Side-chain changes in a minibinder against an IrrE-like domain

A phenylalanine set in a helix, with alanines and a leucine around it, is the landmark of this site on an IrrE N-terminal-like domain-containing protein from Cytophagales. All structures and outcomes here are predicted, not measured.

Target, possibly one domain of the protein: MNAFDLIRNGGIDVQHVATTLDIELMLYDFGDDVSGVLLRDGDKAKIGYSTQTGLLRQRFTIAHELGHYILNHQRQGVFVDTPEKYFTLFRDSRSSTGEDFQEREANAFGAALLMPRELLIEAATNIYQTGITRNEDYDIVPVLADNFKVSKLAMSIRLTNLDLVW

Starting 78-residue minibinder: DDDDDDDDDKRKRLKRRLKSALDDIMKKALGKDDAEEEFLKKLDDDDGRRRRRRRYKKVEEAADLLVKVYLKFIKKLN

Modelled complex:
Amino acid sequence: MNAFDLIRNGGIDVQHVATTLDIELMLYDFGDDVSGVLLRDGDKAKIGYSTQTGLLRQRFTIAHELGHYILNHQRQGVFVDTPEKYFTLFRDSRSSTGEDFQEREANAFGAALLMPRELLIEAATNIYQTGITRNEDYDIVPVLADNFKVSKLAMSIRLTNLDLVW
Amino acid sequence: DDDDDDDDDKRKRLKRRLKSALDDIMKKALGKDDAEEEFLKKLDDDDGRRRRRRRYKKVEEAADLLVKVYLKFIKKLN
Repeated sequence: MNAFDLIRNGGIDVQHVATTLDIELMLYDFGDDVSGVLLRDGDKAKIGYSTQTGLLRQRFTIAHELGHYILNHQRQGVFVDTPEKYFTLFRDSRSSTGEDFQEREANAFGAALLMPRELLIEAATNIYQTGITRNEDYDIVPVLADNFKVSKLAMSIRLTNLDLVW
Repeated sequence: DDDDDDDDDKRKRLKRRLKSALDDIMKKALGKDDAEEEFLKKLDDDDGRRRRRRRYKKVEEAADLLVKVYLKFIKKLN
């Protein structure tokens, strides 16, 4: 599927990806301290996400927990992510434990799932070739973030990590 | 109703194929099944940095594989 097909469908449907993998999705009111939870019991898995966050954050939370599931970071039990933990690991690469590296891997997986490198390059190329980017006031980051249904912060970090910055 | 059972079978086959392919990707990055433990032991030296780079490349490959497999699955449902 090319970038136009993905954009027309409102970005990748991470809720449907999870259910396609036979992962149960659960909405919880976790309060302010929890963004998401991955529960594993053998081959069964559930992803919980908070009703207290906006839809873009919910999408990234699900993608992040899918990262833990796909990369087999947590085999049994409950894994709780907080908004503070999520942003700290995403911005700070210092680590004294493997858990910190697992969170960074889950973030990297989530970012790659929501913002695939090849589709980002294609989308950015189309925007630049249409002449819209010749407007000196034009910022491509909000446009890409909207196309891929992610926050501007997530898109900015992704573009920096891919060396696609301006 | 019977279509729901057929869809469940397709999803189970997809999950098994995806898990097998992802296991192969992760094994190639680390060489053995104890990838997480070896990763932790090597965090702060030059070998650890090289293993982390290979690991992150495989993380990207795993996400790309999931996207490709999922999009093929949706196409077959439609």

The binder's third helix supplies most of the starting interface. Its Val59, Ala63 and Leu66 gather around that phenylalanine, target Phe109. To one side, binder Arg55 and Tyr56 meet target Glu105 and Arg104; to the other, binder Tyr70 reaches target His16. This design is the current lead until a mutant surpasses it.

L18V/K19H/Y70F is inferior by the score. Val18 nearly loses target Leu21, although His19 now rests against it. Phe70 keeps target Val17 but gives up Ile12 and the hydrogen bond to His16. Thinner packing may be responsible, but the changes cannot be separated.

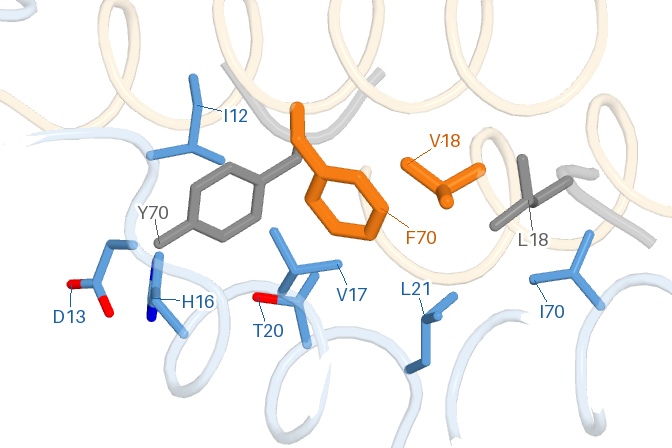
Y70F and L18V near target His16, Val17 and Leu21, with old side chains gray, new ones orange and target residues blue. Only one of the repeated predictions is pictured each time, with dashes for its possible hydrogen bonds; only those that persist from model to model count as bonds in the text.

V67S has a negative predicted effect. Valine in the third helix touches target Ile12, Leu113 and Pro116, whereas serine keeps only Pro116. In this setting, the small polar group seems to cover the hydrophobic patch less well.

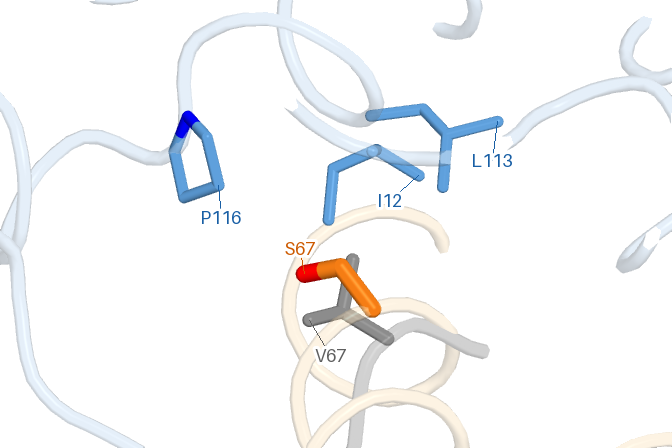
V67S beside target Ile12, Leu113 and Pro116.

R11Q/K19R/M26G, all in the first helix, leaves the score about level. Position 11 has no lasting contact either way, and Arg19 only grazes the target. Gly26 loses methionine's contact with target Leu71, which is apparently dispensable or compensated here.

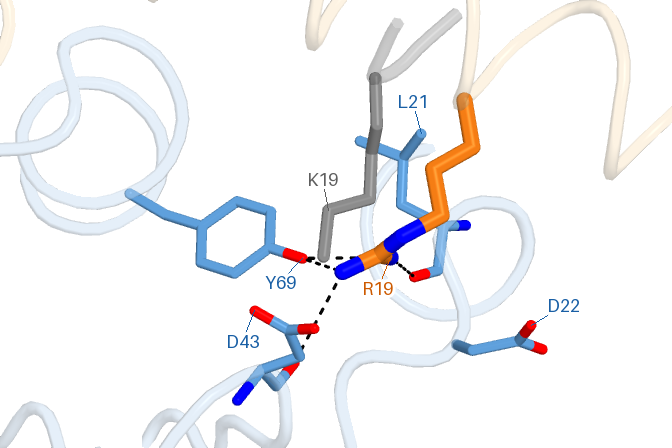
K19R near target Leu21, Asp43 and Tyr69, with the old binder laid onto the new pose.

For K68L, the predicted effect is negative. Neither side chain holds a contact with the target from this third-helix position, so the interface offers no explanation.

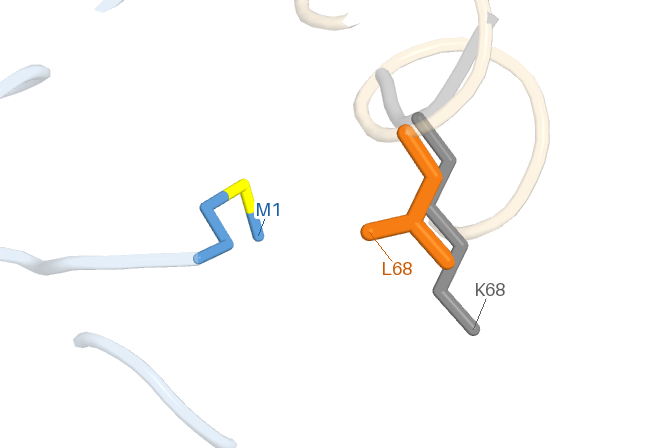
K68L with target Met1.

R51L makes no appreciable difference to the score. Both residues stay clear of the target, despite sitting on the main binding helix. The starting design remains the current lead.

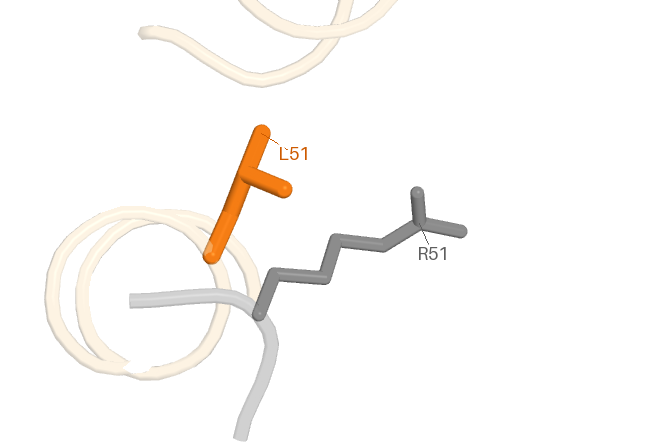
R51L, with no target residue close enough to draw.

R49E/Y56I/V67S is superior by the score and becomes the current lead. Glu49 forms a salt bridge with target Arg104. Ile56 gives up tyrosine's hydrogen bond to that arginine but keeps the packing and adds target Phe101. Ser67 hydrogen-bonds to the backbone of target Leu113. Since V67S alone was unfavorable, the benefit plausibly comes from the other changes or from the combination.

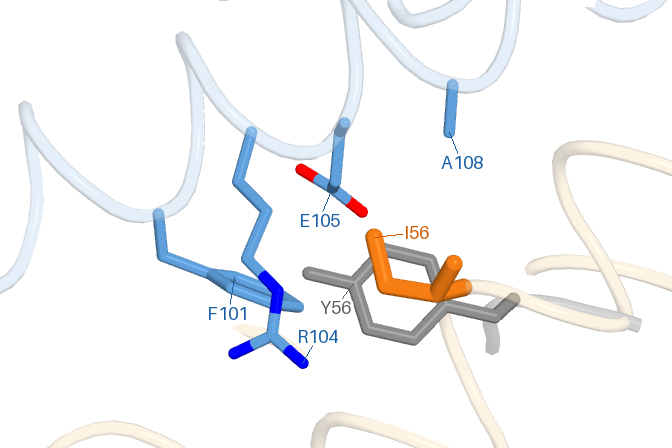
Y56I among target Phe101, Arg104, Glu105 and Ala108.

The predicted effect of L18F is positive, and it is carried forward. From the first helix, the ring meets target Thr20 and Leu21, just as leucine did. Its broader face may seat the binder better, since binder Leu66 regains target Phe109 and binder Phe73 regains target Thr20.

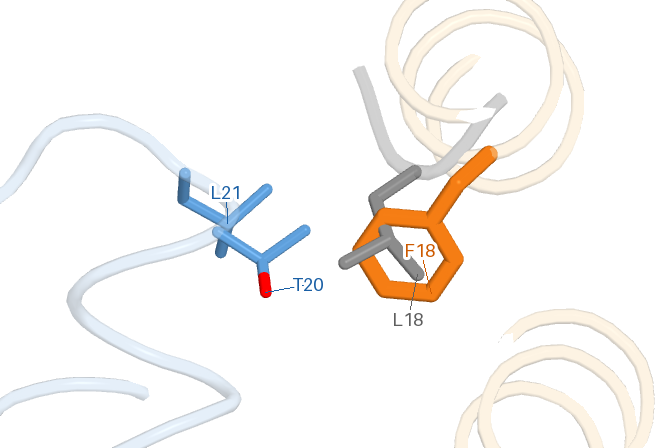
L18F against target Thr20 and Leu21.

Y70F, now on its own, is essentially neutral by the score and is not kept. The hydrogen bond to target His16 disappears, but the ring still lies against His16 and Val17 and picks up Ile12. Aromatic packing appears to matter more than the hydroxyl.

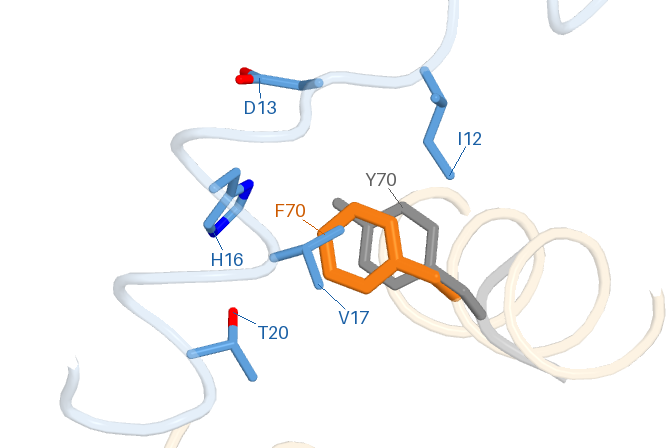
Y70F with target Ile12, His16 and Val17.

I74M scores much like the current lead. Near the end of the third helix, methionine turns a glancing approach to target His16 into proper packing, evidently with little benefit. Isoleucine stays.

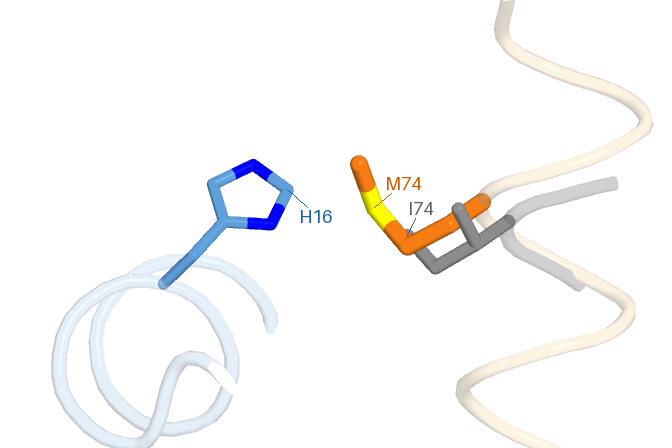
I74M beside target His16.

K19I/E60F/A63Q is far inferior by the score. The mutant cannot be placed reliably on the target, so only the old contacts can be read. Binder Lys19 paired with target Asp22, while binder Glu60 lay against target Ala108 and Ala112, and binder Ala63 nestled among target Phe109, Ala112 and Leu113. Larger side chains may crowd these closely apposed helices, and the lost salt bridge could add to the cost.

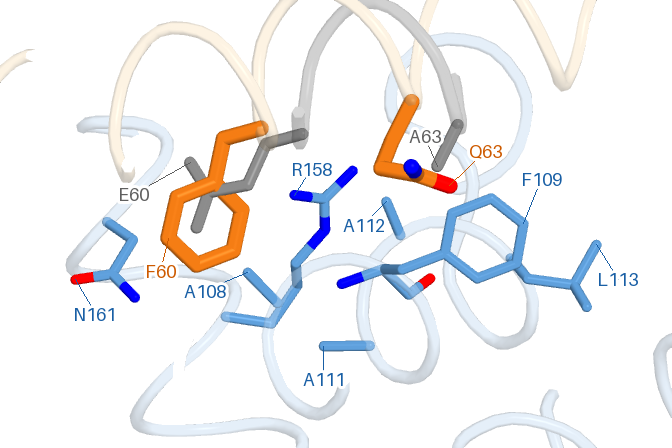
E60F and A63Q near target Ala108, Phe109, Ala112 and Leu113.

With R52Q, the score hardly moves, and the current lead stands. Glutamine keeps target Phe101 and replaces a like-charge approach to target Arg104 with hydrogen bonds to that residue and the backbone of target Ser95. Binder Glu49 loses its salt bridge, however, perhaps cancelling the gain.

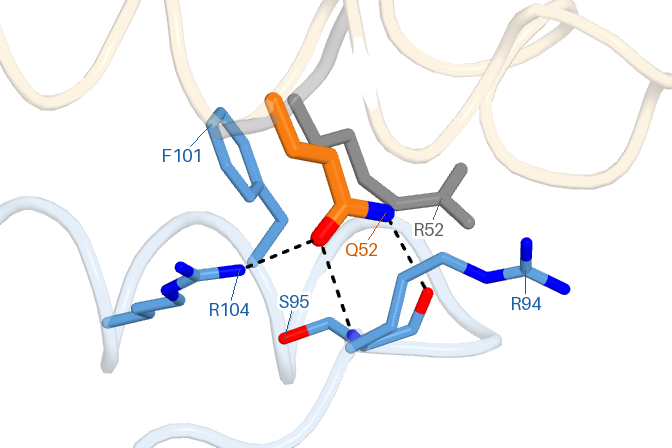
R52Q with target Ser95, Phe101 and Arg104.

R55P is inferior by the score. Arginine lay against target Phe101 and formed a salt bridge with Glu105; proline does neither. Binder Arg54 takes over the salt bridge, but proline lacks a backbone amide hydrogen and may also distort the third helix.

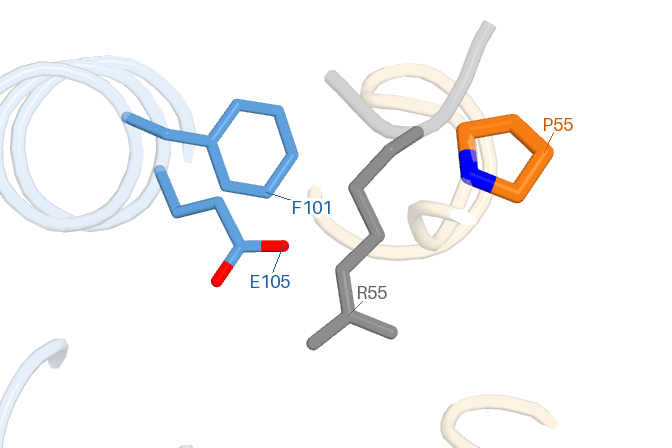
R55P near target Phe101 and Glu105.

The reversion S67V has no clear predicted effect, so serine stays. Valine adds packing against target Leu113 to the Pro116 contact that serine makes in the current lead. Its earlier advantage therefore seems to depend on the surrounding sequence.

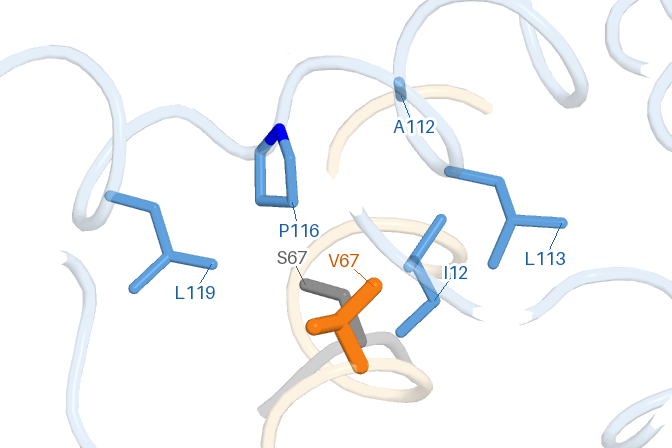
S67V among target Ile12, Leu113 and Pro116.

E49K comes out about even and is not adopted. Reversing the charge removes the salt bridge to target Arg104, and lysine finds no other partner. That argues against this bridge being the main reason R49E/Y56I/V67S helped.

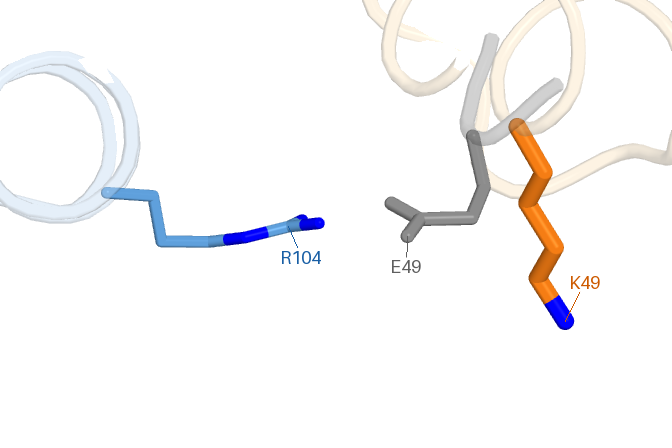
E49K with target Arg104.

I74K has a positive predicted effect and gives the new current lead. Where isoleucine only brushed target His16, lysine reaches target Asp13 and forms a salt bridge. Given methionine's neutral result, charge looks more useful here than length alone. Binder Glu37, in the second helix, also gains contacts with target Phe101, Gln102 and Glu105, which may contribute.

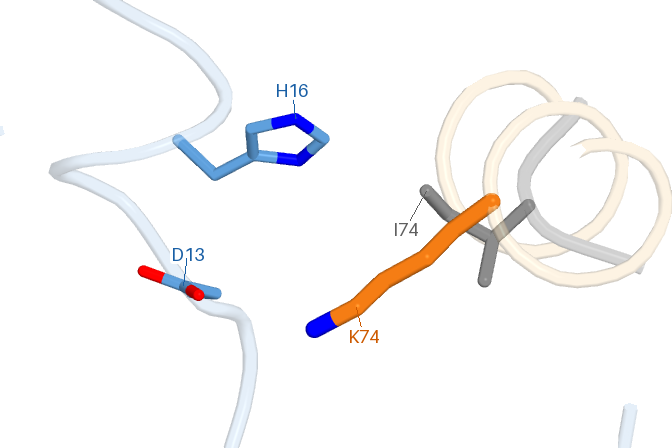
I74K near target Asp13 and His16.

By the score, M26L/R52K/Y70F is inferior. Leu26 and Lys52 preserve packing against target Ile70 and Phe101, respectively, while Phe70 loses the hydrogen bond to target His16. Binder Glu37 also loses its new contacts. Y70F alone was neutral earlier, so the missing hydroxyl is unlikely to be the whole explanation.

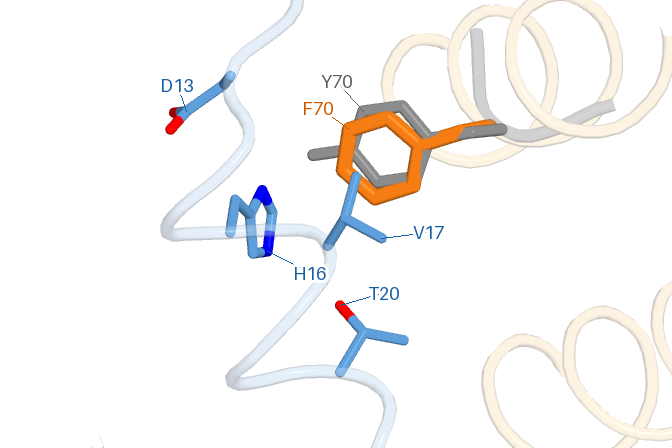
Y70F beside target Asp13, His16, Val17 and Thr20.

For E49V/K75L/L77I, the predicted effect is negative. Leu75 finds target Met1, Asn2 and Leu6 where lysine had no partner, and Ile77, like leucine, only skims target His16. Val49 forfeits the salt bridge to target Arg104, and binder Glu37 loses hydrogen bonds to target His73 and Gln102. Since E49K tolerated losing that bridge, the shift around the second helix may matter more.

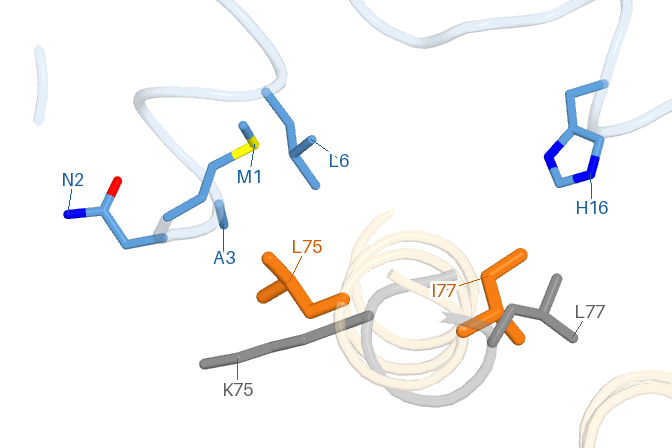
K75L and L77I near target Met1, Asn2, Leu6 and His16.

The best design overall carries L18F/R49E/Y56I/V67S/I74K. It is far superior to the start by the score, and its interface is confidently predicted.

Final sequence: DDDDDDDDDKRKRLKRRFKSALDDIMKKALGKDDAEEEFLKKLDDDDGERRRRRRIKKVEEAADLLSKVYLKFKKKLN

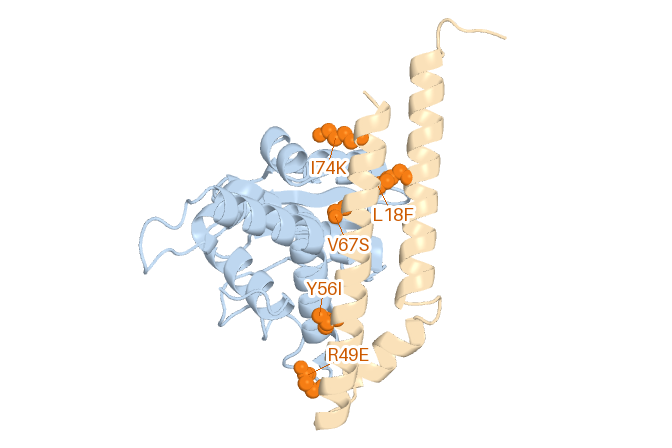
The whole final complex, with the target pale blue, the binder pale orange and side chains that differ from the start as orange spheres.

The predictions favor a binder with an unbroken third helix that lays Val59, Ala63 and Leu66 around target Phe109. Aromatic side chains suit the neighboring surface: phenylalanine at binder position 18 against target Thr20 and Leu21, and tyrosine or phenylalanine at 70 against target His16 and Val17. Binder Ile56 fits beside target Phe101, although its contribution was never isolated.

Around this core, the favored design answers the target's acidic residues with positive charges: binder Lys74 at Asp13, Arg55 at Glu105, Lys15 and Lys19 at Asp22, and Lys68 at Glu118. Lys74 has the most direct support, while binder positions 49, 51 and 52 tolerate the single changes tried and 67 depends on context. The predictions disfavor proline at 55, leucine at 68, and added bulk at 60 and 63 combined with loss of Lys19. Extra hydrophobic contact at the binder's C-terminal end brings no predicted gain in the mutants tried.